# Nanobody binding to a Cryobacterium death-on-curing family toxin

The target was a type II toxin-antitoxin system death-on-curing family toxin from Cryobacterium.

Target sequence: MTAFLLPEQVLAIHDLQSSQPLRSEGALKGAVTRPQSAWSDQLLYPTTVAQAAVLLTSICQAQAFLDGNKRTAWVACDVFLTLNGLHLTQVSDDDVVALMHGISRGTRDVASVTEWISTHTTTNRSEP

Starting nanobody (VHH), numbered sequentially: EVQLVESGGGLVQAGGSLRLSCVASGISLGNKKNAWYRQPPGNERDWVATIYLFVTSAADSVKGRFTVSRDNAKNTLYLQMNSLEPEDTATYYCWDDEHRIWGQGTLVTVSS

This is the structural model for those sequences.
């Protein structure tokens, strides 16, 4: 069963990364809970990787914080994957910048981000 | 110099408990991603548990029996191992993800 982050946990992540204030509590709550969205009792995002992609995209685009939205989104995604036993691998700083830029500009949709995360995560338990 | 040093391994009977320690020097473990891995004799290294910020995660084979924790004041990562089984016999390594370094390992042997 997938474990999800709470809005206050994502706020805590942000506060470790930035001293800038939360601009919208409602925007943060909406973004953080979006991976759990359901229709007719079925999750819209049924896999952990899809849920991570939604979390990453939603926090980045919600602009709930005055600053640090991209960095908070990235760390929250990494924490979410870790909580659920998945590990990001072979990710350079340039890869992250390009990914987050595409999300911020709206040139990457959730499906594209899901694919990206899928190819950069592993359950390979012999190496970190 | 950056170094991770494990201790606390030894011989224990099945059903017993051990607490492993990993002391870091030259770096701070606080708020970083740290993990325990183990390598059974003659087998590949295998993920055991991870701590990252306020979350922990553990392999299914050890869930409910092993707990990873960290004491930032002592700059030490811990693995509390309960209800030990012979298949838990392995060399246990700690890992720091930021610096991508391993400790030297500490041997745990669980006998019937």
């Amino acid at each position: 069963m997938t474990a999800f982050l709470l809005p206050e946990q994502v706020l805590a992540i942000h506060d470790l990364q930035s001293s800038q204030p939360l601009r919208s509590e409602g925007a943060l709550k909406g973004a953080v809970t979006r991976p759990q969205s359901a229709w007719s009792d079925q999750l819209l995002y049924p896999t952990t990787v899809a849920q991570a992609a939604v979390l990453l995209t939603s926090i980045c685009q919600a602009q709930a914080f005055l600053d640090g939205n991209k960095r908070t989104a990235w760390v929250a995604c990494d924490v979410f994957l870790t909580l659920n036993g998945l590990h990001l691998t072979q990710v350079s700083d340039d890869d992250v910048v390009a990914l987050m830029h595409g999300i911020s500009r709206g040139t990457r949709d959730v499906a594209s981000v899901t694919e990206w995360i899928s190819t950069h995560t592993t359950t390979n338990r012999s190496e970190p | 110099e950056v170094q991770l040093v494990e201790s606390g391994g030894g011989l224990v009977q099945a059903g017993g408990s051990l607490r492993l320690s990993c002391v870091a020097s030259g770096i701070s473990l606080g708020n970083k991603k740290n993990a325990w891995y183990r390598q059974p004799p003659g087998n590949e290294r295998d993920w055991v548990a991870t701590i990252y910020l306020f979350v922990t995660s553990a392999a299914d084979s050890v869930k409910g029996r092993f707990t990873v924790s960290r004491d930032n004041a002592k700059n030490t990562l811990y693995l509390q191992m309960n209800s030990l089984e012979p298949e838990d016999t392995a060399t246990y390594y700690c890992w720091d993800d930021e610096h991508r370094i391993w400790g030297q390992g500490t041997l745990v042997t669980v006998s019937s």

All structures and binding effects were computed rather than measured, and may be mistaken.

## CDR2 and the target helices

The first design applied T50->V + F54->P + A59->V to the starting binder, whose T50 rested on target T82, F54 lay against target Q9 and I13, and A59 grazed target R125. Per the model, these edits probably lowered affinity. V50 stayed on T82, P54 met target A12 and I13, and V59 had no lasting contact. Binder K33 gained a hydrogen bond to T82, while binder S57 lost one to its backbone. Proline may have covered the surface less well than an aromatic ring.

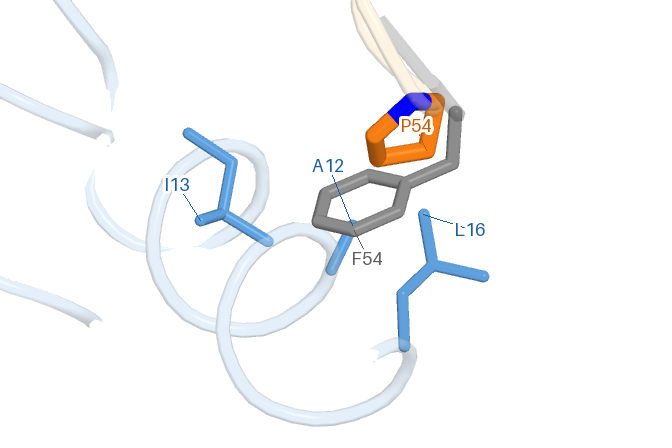
F54->P near target A12, I13 and L16, with the old binder laid onto the new pose, the old side chain gray, the new one orange and target residues blue. Here and below, any dashes link polar atoms that lie close in one sampled model; a bond that most other predictions lack is treated as absent in the text.

Y52->N + L53->I + S57->L was also made on the starting binder. Y52 had hydrogen-bonded to target D78 and leaned on D78, V79 and T82, L53 had only brushed nearby hydrophobic residues, and S57 had bonded to the T82 backbone. Predicted binding was enhanced, and this became the working design. In a shifted pose, N52 hydrogen-bonded to T82 and to both the backbone and side chain of D78. I53 settled on target L16 and V79, and L57 on target T82, G85, L86 and H87. The compact amide, able to donate and accept hydrogen bonds, plausibly let the loop sit more snugly.

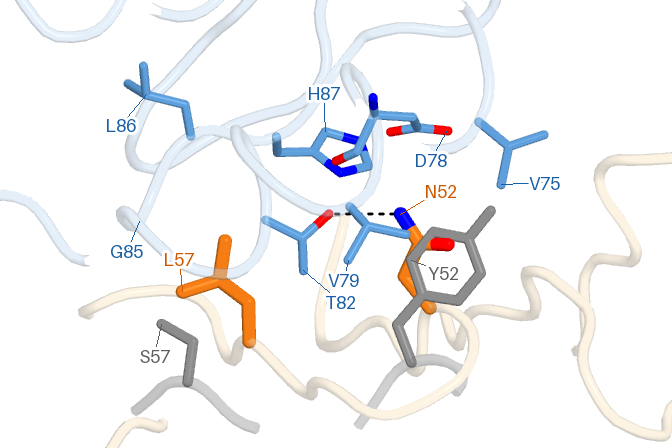
Y52->N and S57->L near target D78, V79, T82 and H87.

## CDR1 and CDR3 alongside CDR2

N34->V + H99->N changed binder residues that had no consistent contact with the target. The variant was expected to surpass the working design in binding, and replaced it. Neither new side chain engaged the target. Binder D60 gained a hydrogen bond to the backbone of target R125, and binder Y37 lost one to target H87. The contacts did not explain the gain, which may have been indirect.

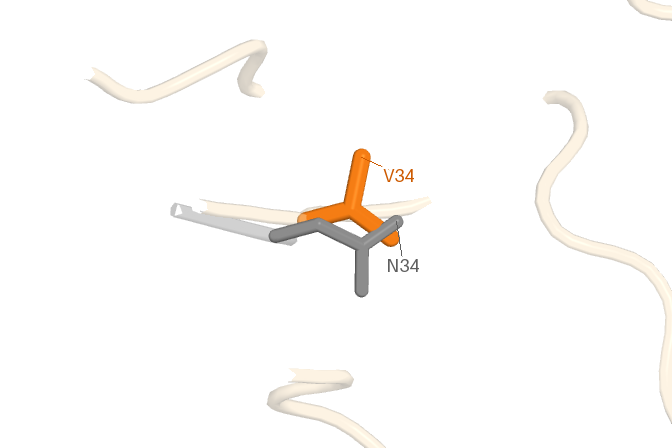
N34->V, with no target residue close enough to be drawn.

N31->D + N52->Y altered the binder's contact with target L16 and its hydrogen bonds to target D78 and T82. Predicted binding trailed that of the working design. D31 remained on L16, an unpromising place for a charge. Y52 bonded to the D78 side chain but not to its backbone or to T82. The pose shifted and binder I53 left target V79, suggesting that the ring held the loop away.

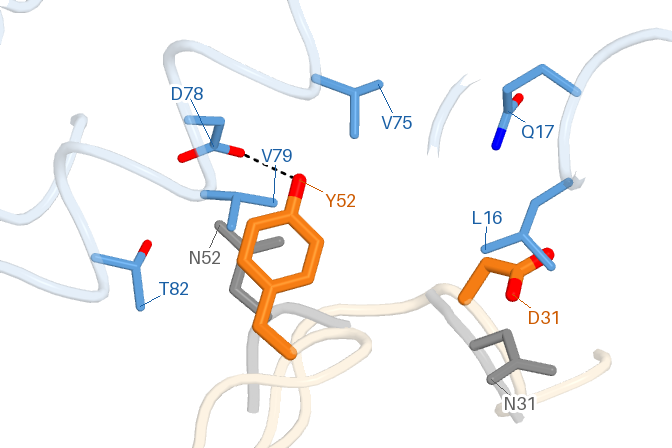
N52->Y and N31->D near target L16, D78, V79 and T82.

In the design with N31->L + I53->W + F54->I, the old N31 had touched target L16, I53 had covered target L16 and V79, and F54 had spanned target L5, Q9, I13 and V79. The edits were predicted to make the binder far less potent. L31 kept L16 and W53 spread across target I13, L16, Q17, V75 and V79, but I54 held only Q9 and I13. The pose moved, and binder W47 came off target H87. Tryptophan may have been too bulky, or the loss of the phenyl ring costly.

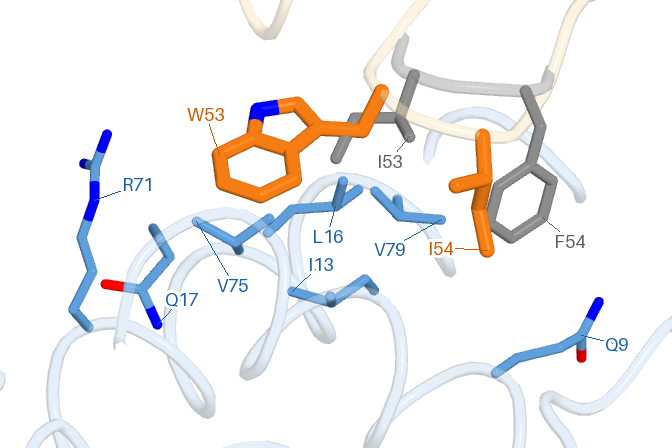
I53->W and F54->I near target Q9, I13, L16 and V79.

N52->D + L57->A + R100->W replaced the amide bonded to target D78 and T82, the leucine on target G85, L86 and H87, and an arginine that bonded to the backbone of target V91 and paired with target D93. Per the model, affinity probably fell sharply. No reliable binding pose emerged. Aspartate cannot donate hydrogen bonds as asparagine does and would face the negative D78, making it a likely contributor.

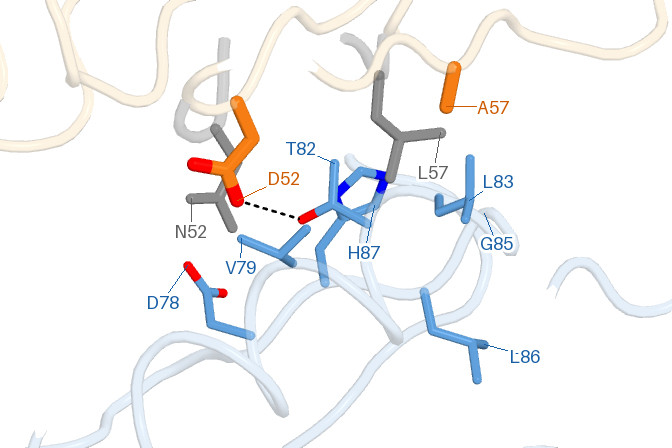
N52->D and L57->A near target D78, T82, G85 and H87.

G30->K + L57->G + R100->K followed. Binder G30 had no regular partner, L57 lay along target G85, L86 and H87, and R100 engaged target V91 and D93. Computed binding was enhanced, and the edits were carried forward. K30 stayed clear of the target, G57 just reached target T82, and K100 barely met V91 and D93. As the pose shifted, binder Y37 packed on and hydrogen-bonded to H87, and binder W47 reached G85. Binder N52 lost its bond to the side chain of target D78 but kept the backbone bond. Removing the leucine may have made room for the framework to approach.

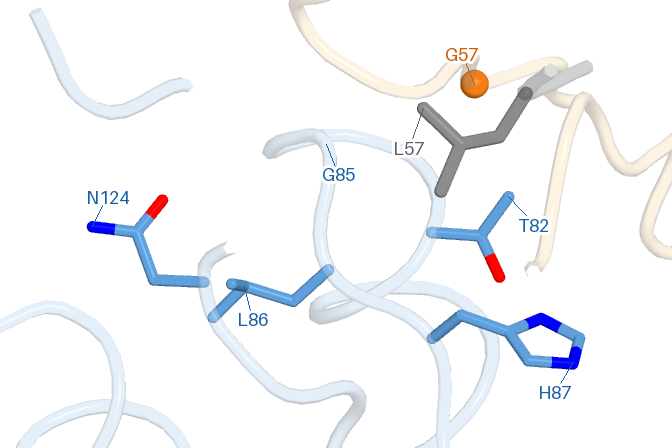
L57->G near target T82, G85, L86 and H87.

## Around target D78, T82 and H87

N31->D + T50->F + T56->I changed the asparagine on target L16, a threonine that sat on target T82 and hydrogen-bonded to target H87, and another that skimmed target T82 and L83. The variant was expected to fall far short of the working design in binding. Its placement on the target was uncertain. Phenylalanine lacks the hydroxyl that bonded to H87 and may have crowded the site.

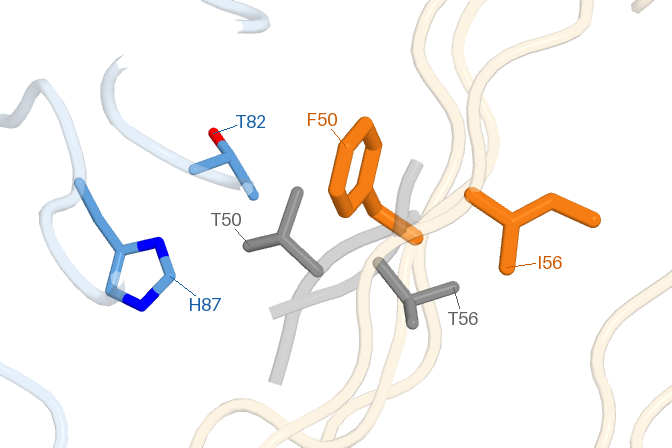
T50->F and T56->I near target T82 and H87.

With N31->I + N52->V, the residues replaced were those touching target L16 and hydrogen-bonding to target T82 and the D78 backbone. Modelled binding trailed the working design's by a wide margin. I31 kept L16 and V52 lay on target V79 and T82, but binder I53 slipped off V79 and binder Y37 stopped packing on target H87. Valine is close to asparagine in size, so the missing side-chain hydrogen bonds were a plausible cause.

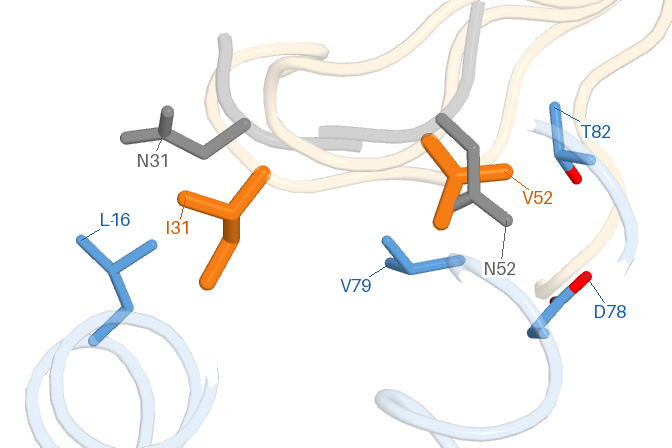
N52->V and N31->I near target L16, D78, V79 and T82.

T50->S + N52->L + W95->L altered binder contacts with target T82 and H87, with target D78, V79 and T82, and with target Q90, respectively. It was predicted to leave the binder much less potent. S50 and L95 hardly reached their former partners, while L52 lay on D78 and V79 without hydrogen bonds. Poorer filling and lost polar contacts may both have mattered.

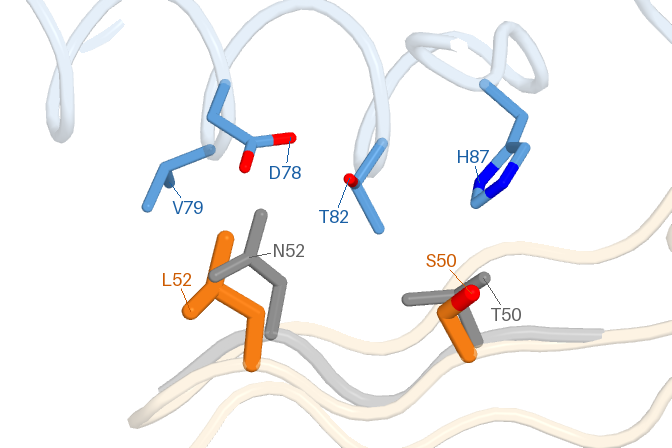
N52->L and T50->S near target D78, V79, T82 and H87.

Before N52->Y + F54->Y + G57->L, binder N52 bonded to target T82 and the D78 backbone, F54 covered target Q9, I13 and V79, and G57 grazed T82. Per the model, the edits probably lowered affinity greatly. Y52 bonded to the D78 side chain, Y54 bonded to the Q9 backbone but left V79, and L57 met target T82 and L83. The pose shifted and binder Y37 lost target H87. The new hydrogen bonds apparently did not offset the altered seating.

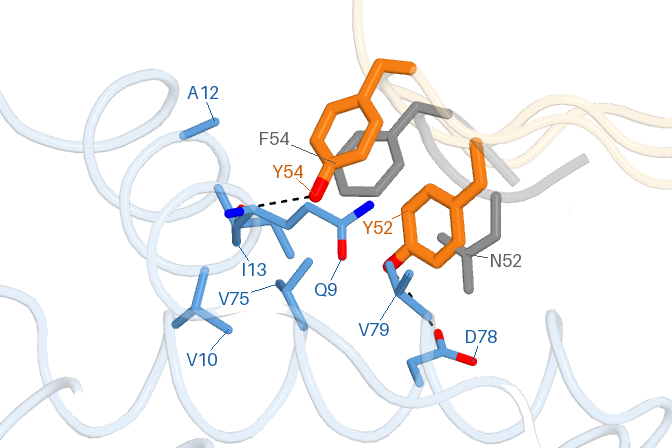
N52->Y and F54->Y near target Q9, I13, D78 and V79.

N31->V + T50->M + N52->F removed the polar side chains facing target L16, target T82 and H87, and target D78, V79 and T82, respectively. Predicted binding was greatly diminished. The binder took a different pose, with V31 on L16, M50 on target T82 and L83, and F52 among target I13, L16, V75 and V79. Without hydrogen bonds to hold it, the loop seemingly slid toward the hydrophobic patch.

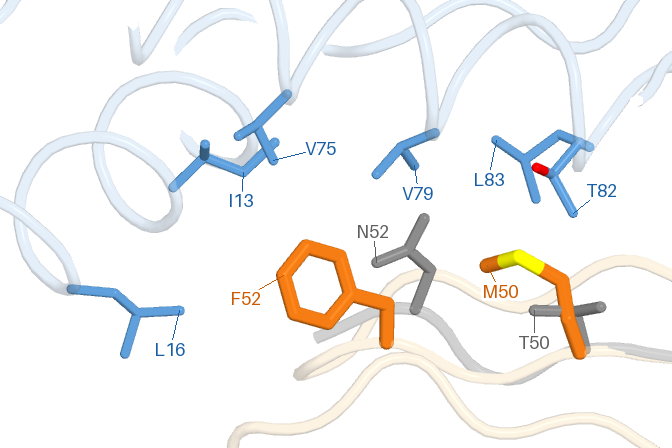
N52->F and T50->M near target I13, L16, V79 and T82, with the old binder laid onto the new pose.

In T50->F + T56->F + A58->S, the old T50 had engaged target T82 and H87, while T56 lightly touched target T82 and L83 and A58 brushed target G85. Binding was expected to fall well short of the working design's. No dependable pose was found. Both designs carrying F50 ended this way, consistent with limited room there, although both also enlarged position 56.

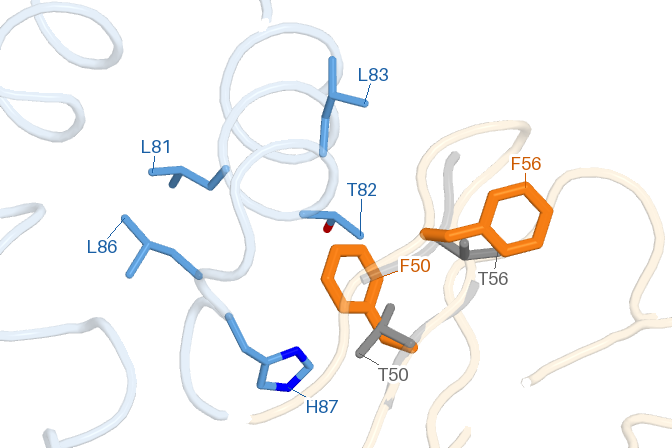
T50->F and T56->F near target T82, L83 and H87, with the variant laid onto the earlier design's pose.

## The CDR2 turn and its flanks

N52->V + A58->H replaced the amide bonded to target T82 and the D78 backbone, and the alanine beside target G85. Computed binding trailed that of the working design. V52 nestled against target D78, V79 and T82, H58 remained peripheral, and binder I53 lost V79. Nonpolar contact again seemed a poor substitute for the amide's hydrogen bonds.

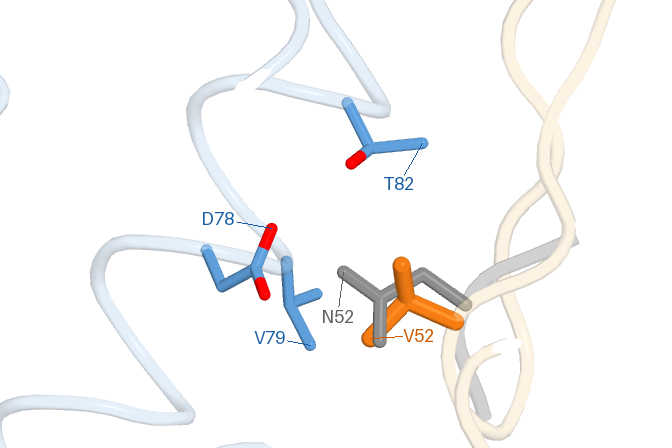
N52->V near target D78, V79 and T82.

I53->E + F54->H + G57->Q changed the residues covering target Q9, I13, L16 and V79, along with the glycine near target T82. The binder was predicted to become far less potent. It could not be placed with confidence. Burying a charge and a polar ring against largely hydrophobic side chains was probably costly.

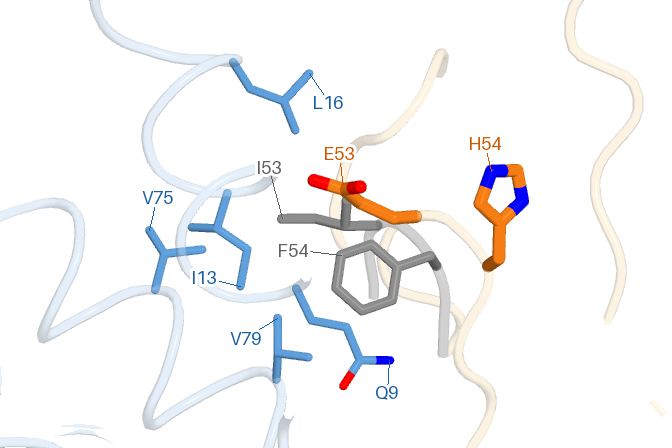
F54->H and I53->E near target Q9, I13, L16 and V79, with the variant laid onto the earlier design's pose.

I53->L + V55->I + A58->T acted where binder I53 met target L16 and V79, V55 met target V79, T82 and L83, and A58 grazed target G85. Per the model, affinity probably decreased. The new residues kept the same partners, and binder N52 regained its bond to the side chain of target D78. However, binder F54 left V79 and binder W95 left target Q90, hinting that even small changes of shape disturbed the fit.

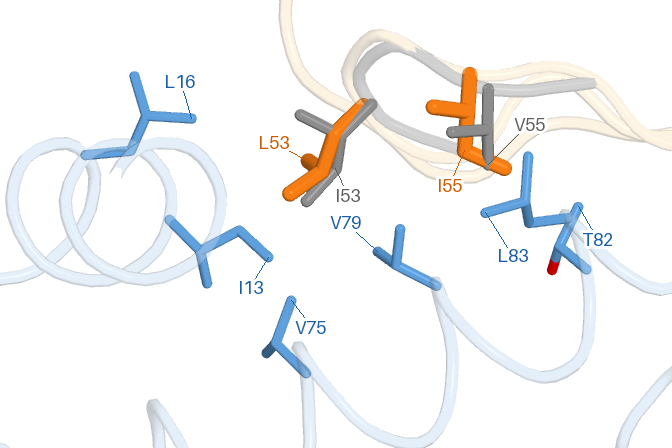
V55->I and I53->L near target L16, V79, T82 and L83.

N52->S + G57->D + W95->M replaced the amide bonded to target D78 and T82, the glycine bordering T82, and the ring on target Q90. Modelled binding was severely diminished. No trustworthy pose remained to show why. Serine may have been too short to bridge D78 and T82, or aspartate unwelcome at position 57.

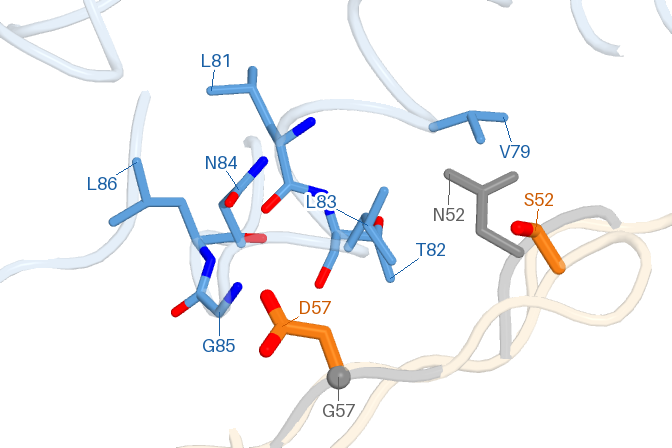
N52->S and G57->D near target V79, T82, L83 and G85, with the variant laid onto the earlier design's pose.

N52->V + T56->K changed the same binder amide and the threonine skimming target T82 and L83. The variant was expected to fall short of the working design in binding. V52 rested on target D78, V79 and T82 without hydrogen bonds, and K56 added little contact. Binder I53 came off V79, as in every V52 design, suggesting that asparagine also helped position its neighbor.

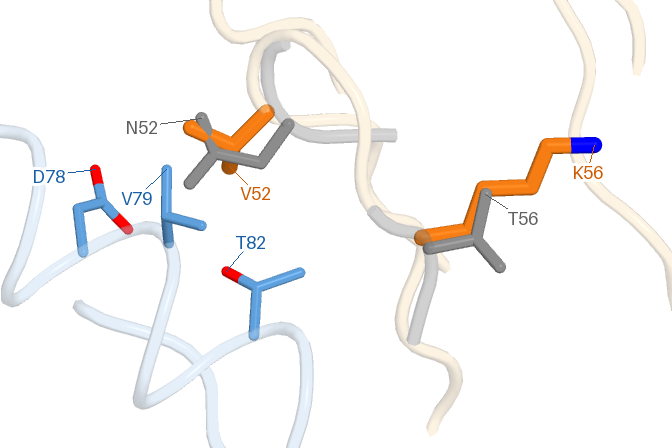
N52->V near target D78, V79 and T82.

## The whole interface

The best design carried G30->K + N34->V + Y52->N + L53->I + S57->G + H99->N + R100->K. It had a confidently modelled interface and was predicted to bind far better than the starting nanobody.

Final sequence: EVQLVESGGGLVQAGGSLRLSCVASGISLKNKKVAWYRQPPGNERDWVATINIFVTGAADSVKGRFTVSRDNAKNTLYLQMNSLEPEDTATYYCWDDENKIWGQGTLVTVSS

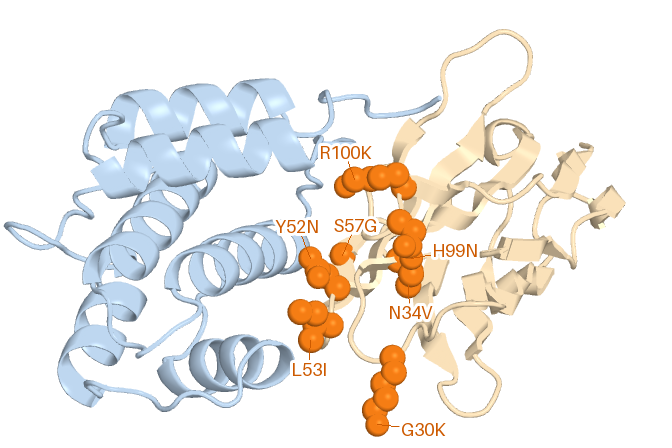
The final complex, with the target pale blue, the binder pale orange and side chains that differ from the start shown as orange spheres.

Edits always came in groups, so the preferences of individual positions were inferred. The clearest was for asparagine at binder position 52, hydrogen-bonded to target T82 and the D78 backbone. Every design that replaced it had weaker predicted binding. Nearby, binder K33 supplied a positive charge to pair with D78.

The predictions also favored closely fitted hydrophobic side chains, binder I53, F54 and V55, over target Q9, I13, L16, V79 and L83. They favored a small hydroxyl-bearing residue, T50, at target T82 and H87, with the framework aromatics Y37 and W47 meeting H87. Binder N31 touched target L16, and W95 and W102 covered target Q90. Glycine at binder position 57 appeared to leave useful room, although leucine had also featured in an improved design. The salt bridge to target D93 appeared dispensable.

The predictions argued against bulk at binder position 50, nonpolar, aromatic or acidic replacements at 52, charge or a large ring at 53, and giving up phenylalanine at 54.